The target is a DUF7660 domain-containing protein from Gammaproteobacteria: MERDVIRREVKSKDDFICFLTALMSDLQAHPDSWKNTDLTSFLRAMSSWVEDMGSFYLDESGNQKDITWQVFADMLSIARVYE

The starting binder was an antibody Fv: VH: QVQLQESGPGLVAPSQSLSITCTVSGFSLTDEIINWVRQPPGKGLEWLGMILNERLTSYNSALKSRLSISKDNSKSQVFLKMNSLHTDDTARYYCARMKIGGRLYWGQGTTVTVSS VL: DIVLTQSPASLSASVGETVTITCRASGNIGKRFAWYQQKQGKSPQLLVYYTDNLEDGVPSRFSGSGSGTQYSLKINSLQPDDFGSYYCQHYYDYITFGGGTKLEIK

Structure prediction before any mutation:
């Protein structure tokens, strides 16, 4: 079973706050599952992801999608492991 | 030992559909980006698309209308489907694990021949 | 819609020579650039990523360089094991490959 932080739906502000709490708890409980455990490497991974994977965030017309709570949560989750 | 292994039909008739399975071992497919690339005989590499999950997929724009990539993490499998095959779709098809810096780590590939 | 124009398409050189393969992008790709080697009948193998970072296990006689739209792979002191095909790749937003360079030993 995949962990809740990986598959969590994040549709609202309150969902995002819960997601962040779950993300912090996940680092404490499962540090070996994270590739980026310090702030510098985590932010670097998120920056590289956004630059590398821009096509994930285009709509069917090729326009930039809006940043939703889900998009933000997904980027934070991906930054744990993008290496 | 990390492995990606493609398996496909070998020979397919024109106008039919192609299904190829990439089975991974030695790592969890969760949170991993998988790319598909093909190589026609004697020719160069052509990127087909990539997938992280059901929300995050991207496809080669010229082929997008015929392609579908899906992933089953519990089976350690990634799937490529291509519709409306032409003889020009004859190629070796690879799946590849992607890491930061565009680093692709390739399977052995599987050859698909589209012929009457 | 970024196109990579790789040159030369084929190249013959002797062991010990230094060769350079070039790749021009149709737009700025922010150094999101890699090089692969493919020996006949084998899968491509990564040589260089992010323009000039050598993959672990790749001999130091390989080097990459470039910025903006112009990128190069240099192979110093060519060895018999270096012949095969070489492909450039960008990964800015999505992936495309250059047309390839077949390196043959005289």
């Amino acid at each position: 079973m995949e962990r809740d932080v990986i598959r969590r739906e994040v549709k609202s502000k309150d969902d995002f706050i819960c997601f962040l709490t779950a993300l912090m708890s996940d680092l404490q409980a499962h540090p070996d599952s994270w590739k980026n455990t310090d702030l510098t490497s985590f932010l670097r991974a998120m920056s590289s992801w956004v630059e590398d994977m821009g096509s994930f965030y285009l709509d069917e017309s090729g326009n930039q999608k809006d940043i939703t709570w889900q998009v933000f949560a997904d980027m934070l989750s991906i930054a744990r492991v993008y290496e | 030992q990390v492995q990606l292994q493609e398996s496909g039909p070998g020979l397919v008739a024109p106008s039919q559909s192609l299904s190829i399975t990439c089975t991974v071992s030695g790592f969890s497919l969760t949170d991993e980006i998988i790319n598909w690339v093909r190589q026609p005989p004697g020719k160069g590499l052509e990127w087909l698309g990539m997938i992280l999950n059901e929300r995050l997929t991207s496809y080669n724009s010229a082929l997008k209308s015929r392609l579908s990539i899906s992933k089953d993490n519990s089976k350690s499998q990634v799937f490529l489907k291509m519709n409306s095959l032409h003889t020009d779709d004859t190629a070796r098809y690879y799946c590849a694990r992607m890491k930061i810096g565009g680093r692709l780590y390739w399977g052995q590939g599987t050859t698909v021949t589209v012929s009457s | 819609d970024i196109v990579l124009t790789q040159s030369p398409a084929s190249l013959s050189a002797s062991v010990g020579e230094t060769v350079t393969i070039t790749c021009r992008a149709s737009g700025n790709i922010g150094k999101r650039f890699a090089w692969y080697q493919q020996k006949q009948g084998k899968s491509p193998q990564l040589l260089v990523y992010y323009t000039d970072n050598l993959e672990d296990g790749v001999p130091s006689r390989f080097s990459g360089s470039g910025s903006g739209t112009q990128y190069s792979l240099k192979i110093n002191s060519l060895q018999p094991d270096d012949f095969g095909s070489y492909y450039c790749q960008h990964y800015y937003d999505y992936i495309t490959f250059g047309g390839g360079t077949k390196l043959e030993i005289k």

The site was largely helical, with a hydrophobic patch of target W49, M53, F56 and I78 flanked by acidic E51, D52 and D74. Heavy-chain I33, M50, L52 and L56 covered the patch, heavy-chain R55 paired with target D74, and CDR-H3 met the target's C-terminus. The light chain lay along target E51 to S55. Numbering is sequential along each chain and follows no antibody scheme. All structures and binding outcomes here were predicted, and none was measured.

In the first trial, heavy-chain L56->V made the binder less potent than the starting design, by prediction. This CDR-H2 leucine had rested against target F56 and Y57. Valine kept F56 but exchanged Y57 for W49, and nearby heavy-chain L52 came off target F56. The shorter, branched side chain probably fitted this aromatic surface less well.

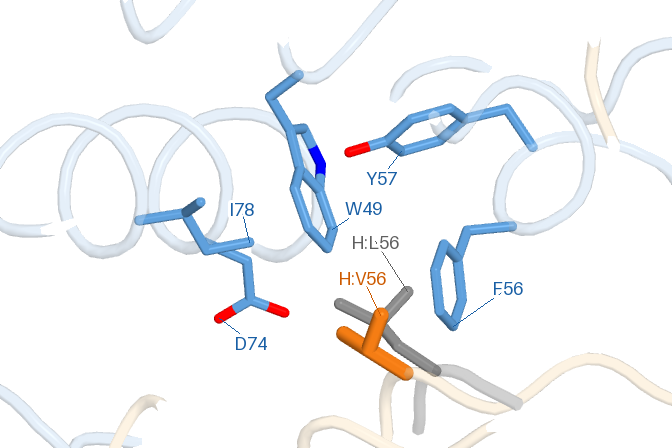
Heavy-chain L56->V, with the old side chain in gray, the new one in orange, and target W49, F56, Y57, D74 and I78 in blue. Dashes in these pictures mark polar contacts in a single prediction; a bond that most other predictions lack is treated as absent in the text.

Next door, heavy-chain T57->I seemed to leave predicted affinity intact. Threonine and isoleucine both only grazed target F56, so the added hydrophobic surface presumably had little to cover. The starting design stood.

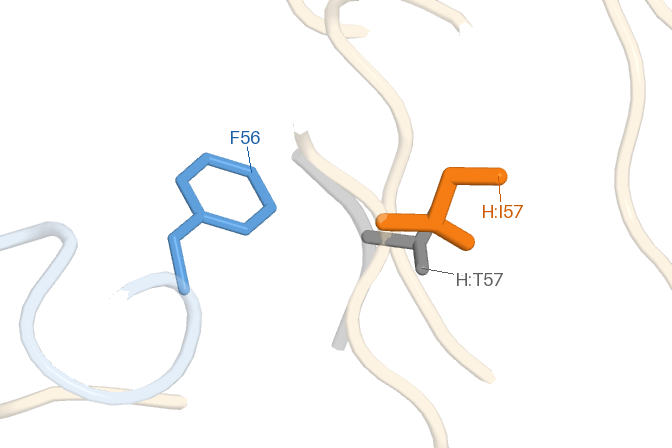
Heavy-chain T57->I beside target F56.

The light-chain Y91->H variant was built from the starting design and was predicted to be the stronger binder. In CDR-L3, tyrosine had simply leaned against target D52, whereas histidine hydrogen-bonded to it, as did the backbone of heavy-chain G101. Target D52 gave up its salt bridge to light-chain R32 and its backbone bond to light-chain D93. I suspect the smaller polar ring allowed a better arrangement of donors around the carboxylate. This became the best design so far.

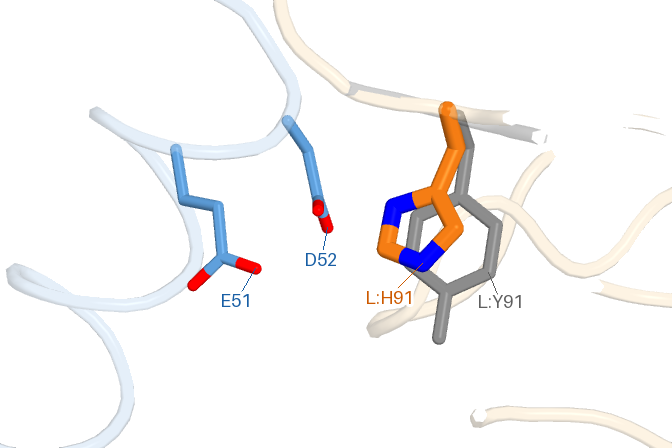
Light-chain Y91->H with target E51 and D52.

With heavy-chain I100->K, the modelled complex was about as tight as with the best design so far. At this CDR-H3 position, lysine reproduced isoleucine's contacts with target S48, Y82 and E83, including the main-chain hydrogen bond to E83. Its aliphatic stem apparently did the same job, while its charge found no salt bridge. The swap was set aside.

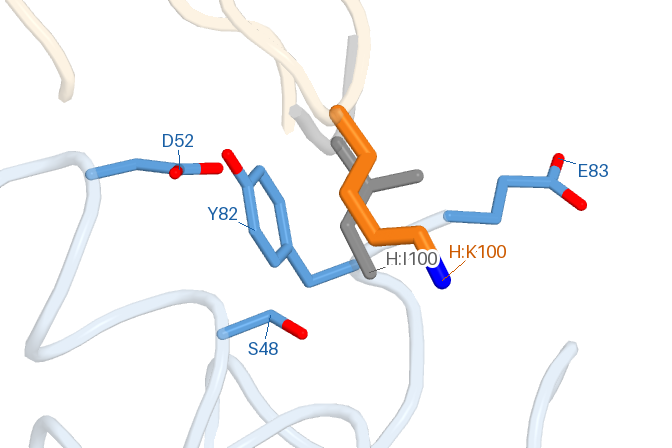
Heavy-chain I100->K among target S48, D52, Y82 and E83.

Predicted affinity decreased following heavy-chain S58->Y. The CDR-H2 serine had hydrogen-bonded to target S55 while sitting against F56. Tyrosine reached target W49 but abandoned S55, and heavy-chain L52 lost its hold on target W49 and F56. The ring seems to have sacrificed a polar contact to compete for surface that was already covered.

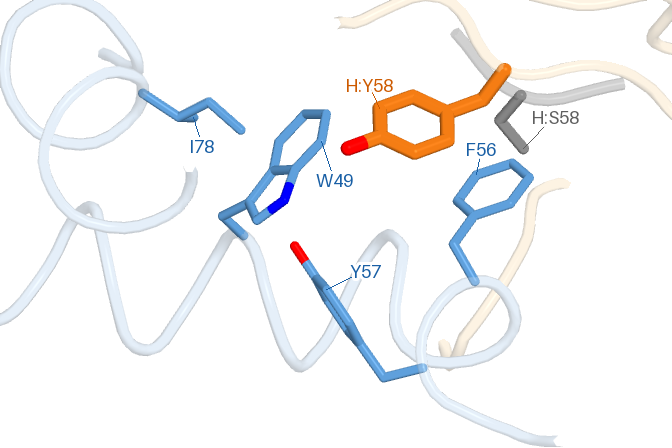
Heavy-chain S58->Y near target W49, F56, Y57 and I78, with the old binder laid onto the new pose.

The outcome of heavy-chain I33->Y was a large loss of predicted binding. From CDR-H1, isoleucine had nestled among target W49, M53 and Y82, and tyrosine retained only W49. Heavy-chain L52 again separated from target W49 and F56, and heavy-chain L56 left target Y57. There was probably too little room for an aromatic ring this central in the interface.

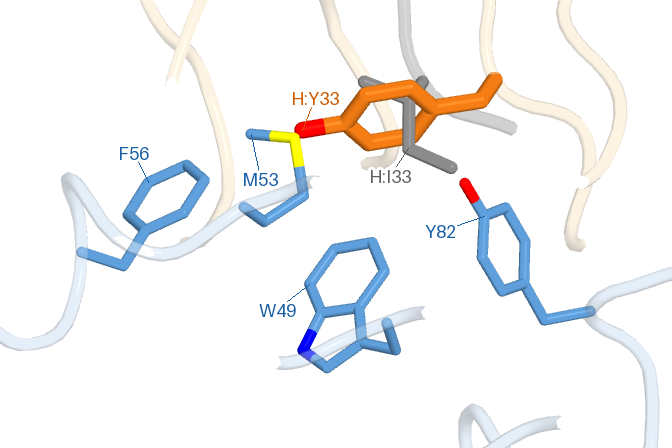
Heavy-chain I33->Y with target W49, M53, F56 and Y82.

Heavy-chain R55->L was predicted to render the binder far less potent than the best design so far. Leucine preserved this CDR-H2 residue's contact with target Q70 but could not replace its salt bridge to D74. A hydrogen bond from framework heavy-chain N73 to target E2 also disappeared. The missing charge pair is the likeliest cause.

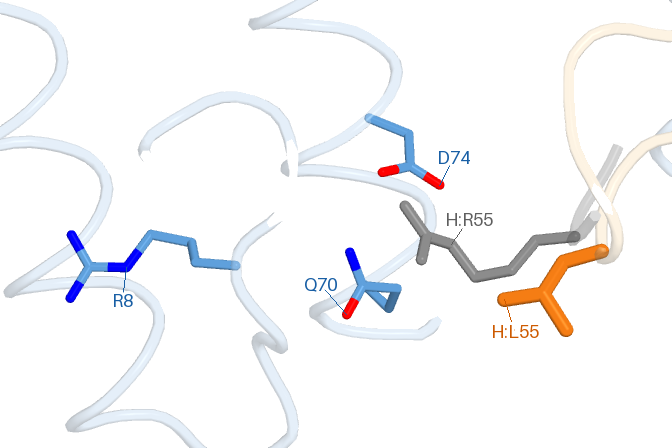
Heavy-chain R55->L with target R8, Q70 and D74.

Together, heavy-chain T30->H + K99->W + I100->V appeared to leave computed affinity unchanged. In CDR-H1, histidine lost threonine's hydrogen bond to target E2 and its contact with I6. In CDR-H3, tryptophan made no lasting contact where lysine had touched target E83, and valine stayed against E83 alone, without the backbone bond. Contacts around target D52 were reshuffled, with light-chain R32 regaining its salt bridge. That may have compensated, but the contacts do not readily explain the even result. None of these swaps was kept.

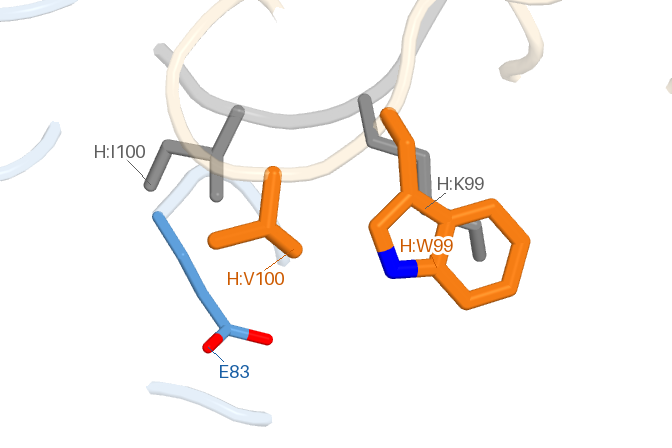
Heavy-chain K99->W + I100->V near target E83, with the old binder laid onto the new pose.

The heavy-chain L52->W variant was modelled as neither stronger nor weaker than the best design so far. Tryptophan held the CDR-H2 leucine's contacts with target W49, F56 and I78 and extended to D74, disturbing nothing else. The position evidently had room for a large ring but gained nothing from it, so leucine stayed.

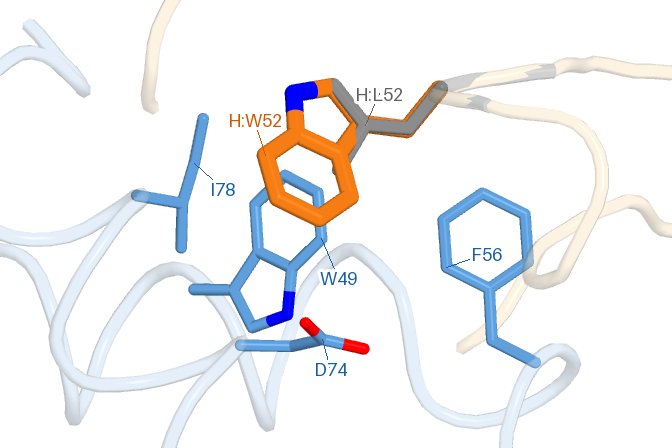
Heavy-chain L52->W against target W49, F56, D74 and I78.

The complex bearing heavy-chain R55->G was expected to be much looser. With no side chain, the position lost both target Q70 and D74, and heavy-chain L56 and S58 slipped from their close fit against target Y57 and S55. Glycine may also have made the loop more flexible. Still, leucine and glycine both removed the salt bridge and both fared badly, which points to the charge.

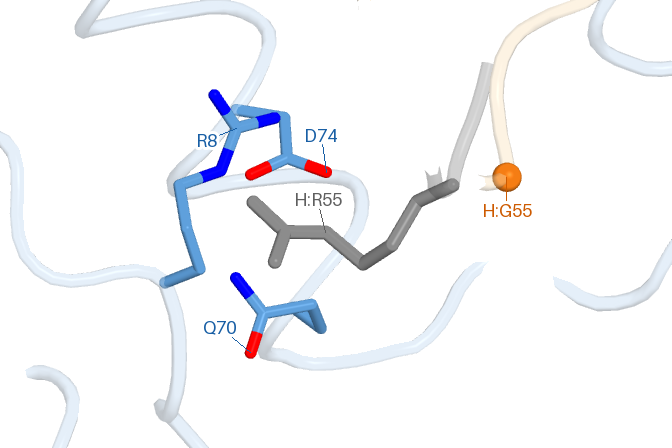
Heavy-chain R55->G with target R8, Q70 and D74.

Following light-chain R32->P, predicted affinity increased. Proline in CDR-L1 stayed against target E51, though without arginine's salt bridge. Light-chain Y50 now hydrogen-bonded to that glutamate, and light-chain H91 to the backbone of target D52. Across the interface, heavy-chain I33 traded target M53 and Y82 for F56, and heavy-chain M50 also left M53. Proline may have stiffened the loop or cleared space for its neighbours, but the contacts do not settle the cause. The swap joined light-chain H91 in the best design so far.

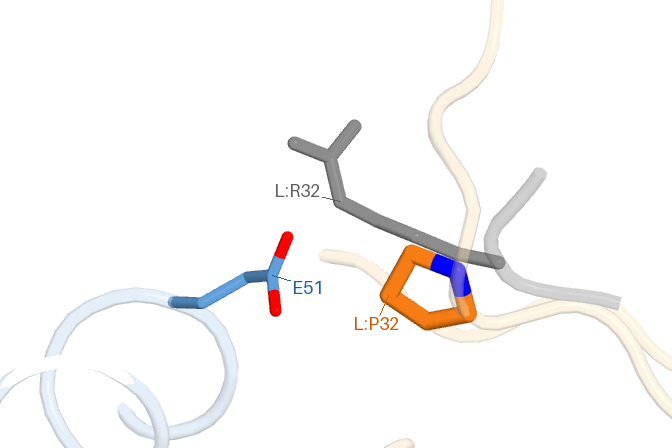
Light-chain R32->P beside target E51.

Light-chain Y92->L brought no real change in predicted binding. By this stage the CDR-L3 tyrosine only brushed target E51 and D52, and leucine did likewise. The ring seemed dispensable, but the best design so far was left as it was.

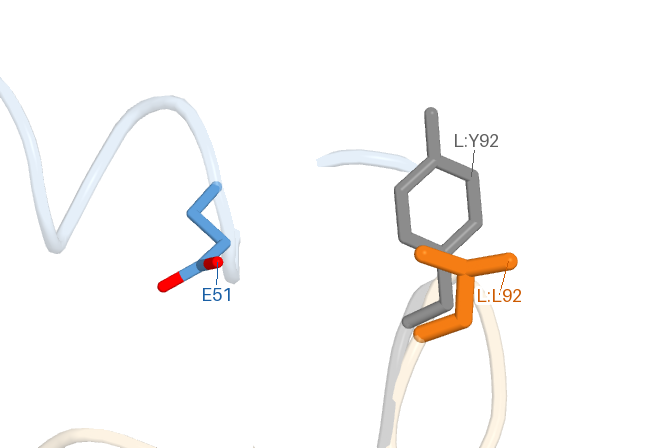
Light-chain Y92->L beside target E51.

Heavy-chain T57->I + heavy-chain K99->R + light-chain H91->W rendered the binder less potent in the prediction. Isoleucine remained at the fringe of target F56, and arginine kept the salt bridge that lysine now made to target E83. Tryptophan still lay against target D52 and hydrogen-bonded to it, but histidine's bond to that residue's backbone was gone, as was the bond from light-chain Y50 to target E51. The bulky indole is a plausible culprit, although this trial could not separate the swaps.

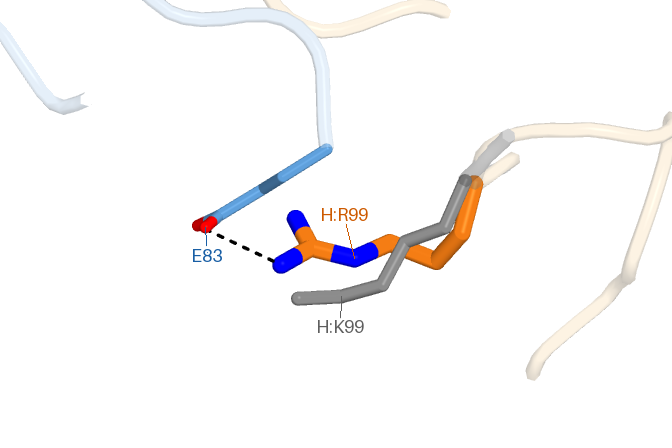
Heavy-chain K99->R beside target E83.

Heavy-chain I33->V seemed to preserve modelled affinity. Valine kept target W49 and F56 and added M53, which also came back into contact with heavy-chain M50 and M98. Trimming this side chain was thus tolerated where enlarging it to tyrosine had been costly, but the swap was not adopted on its own.

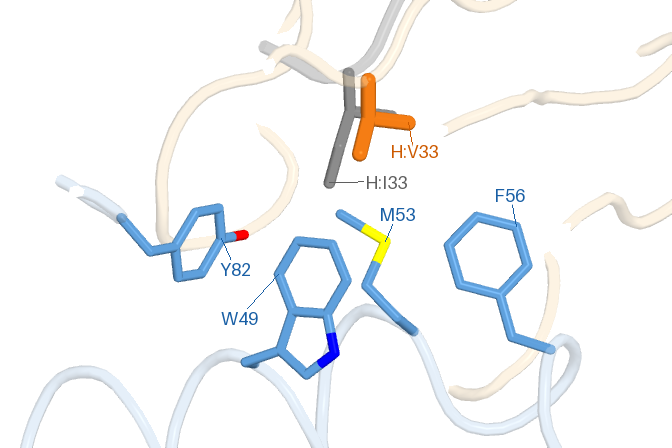
Heavy-chain I33->V with target W49, M53, F56 and Y82.

The variant with heavy-chain I33->V + heavy-chain I100->K + light-chain Y92->L was built from the best design so far and was computed to be the stronger binder. Valine again shared target M53 with heavy-chain M50 and M98, lysine maintained the contacts with target S48, Y82 and E83, and leucine had no persistent contact. Light-chain K31 gained a salt bridge to target E51 as light-chain P32 and Y50 let go of it, and light-chain H91 lost its bond to the backbone of target D52. Each swap had been neutral alone, the lysine on an earlier background, so small effects may have added up or cooperated. All three were carried forward.

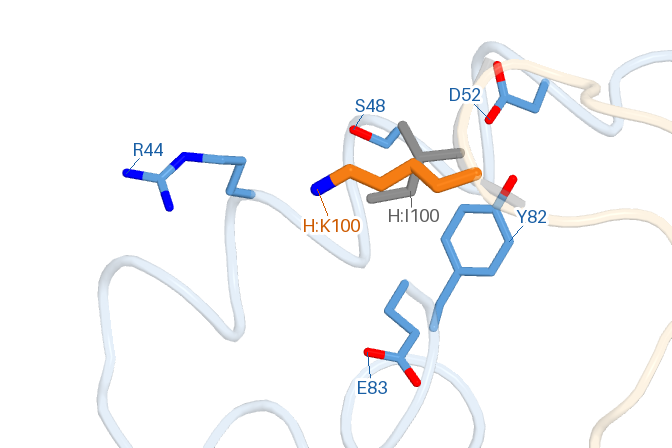
Heavy-chain I100->K among target R44, S48, D52, Y82 and E83.

With light-chain D93->T, the predicted complex was looser than with the best design so far. The CDR-L3 aspartate had touched target L58 and bonded main chain to main chain with S55. Threonine still hydrogen-bonded to S55 through its own backbone but lost L58. The salt bridge from light-chain K31 to target E51 also broke, along with the bonds from light-chain Y50 and H91 to target D52, although the histidine switched to that residue's backbone. A beta-branched residue may have shifted the loop enough to upset this polar network.

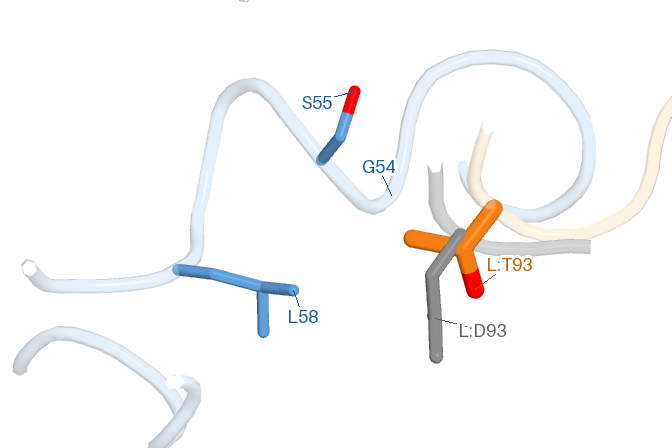
Light-chain D93->T with target G54, S55 and L58.

The outcome of heavy-chain L52->F + heavy-chain S58->N + light-chain L92->F was a large loss of predicted binding. The heavy-chain phenylalanine kept target W49 and I78 but missed F56, which also parted from heavy-chain V33. Asparagine retained the hydrogen bond to target S55 while fitting less closely against it. The light-chain phenylalanine, like leucine, found no stable partner, and light-chain Y50 lost its bond to target D52. Poorer coverage of F56 may have mattered, but no single swap can be blamed, and the tolerated tryptophan at heavy-chain 52 argues against size alone.

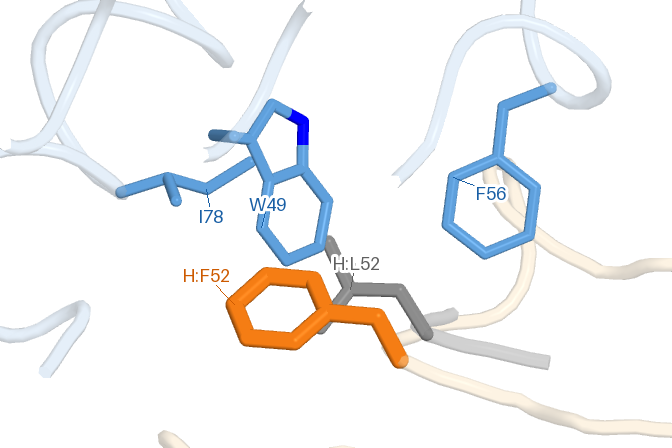
Heavy-chain L52->F against target W49, F56 and I78.

The best design overall came from the fifteenth trial and was predicted to bind far better than the start. It carried heavy-chain I33->V + I100->K and light-chain R32->P + Y91->H + Y92->L: VH: QVQLQESGPGLVAPSQSLSITCTVSGFSLTDEVINWVRQPPGKGLEWLGMILNERLTSYNSALKSRLSISKDNSKSQVFLKMNSLHTDDTARYYCARMKKGGRLYWGQGTTVTVSS VL: DIVLTQSPASLSASVGETVTITCRASGNIGKPFAWYQQKQGKSPQLLVYYTDNLEDGVPSRFSGSGSGTQYSLKINSLQPDDFGSYYCQHHLDYITFGGGTKLEIK

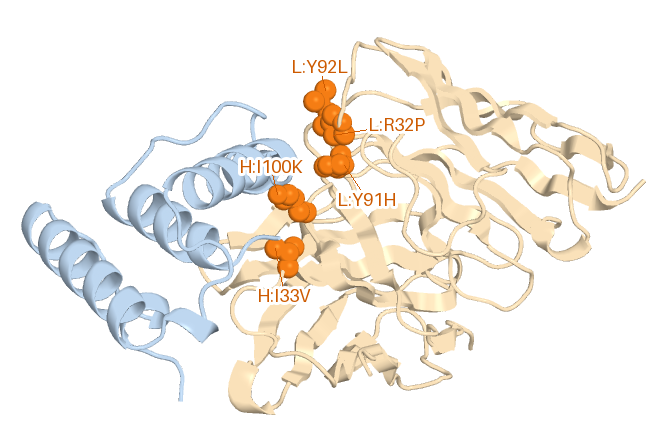
The whole final complex, with the target in pale blue, the binder in pale orange and the side chains that differ from the start as orange spheres.

Against this target, the predictions favor close hydrophobic coverage of W49, M53, F56 and I78. That means valine or isoleucine at heavy-chain 33, leucine or tryptophan at heavy-chain 52 and leucine at heavy-chain 56, supported by heavy-chain M50 and M98, which were never varied. Beside the patch, they favor heavy-chain R55 for its salt bridge to target D74, and the small heavy-chain S58 for its hydrogen bond to target S55.

Along target E51 and D52, they favor histidine at light-chain 91 and proline at light-chain 32, with aspartate retained at light-chain 93. Heavy-chain 57 and 100 and light-chain 92 were more forgiving, though heavy-chain K100 and light-chain L92 did best in company with heavy-chain V33. The things to avoid are tyrosine at heavy-chain 33 or 58, valine at heavy-chain 56, threonine at light-chain 93, and loss of the positive charge facing target D74.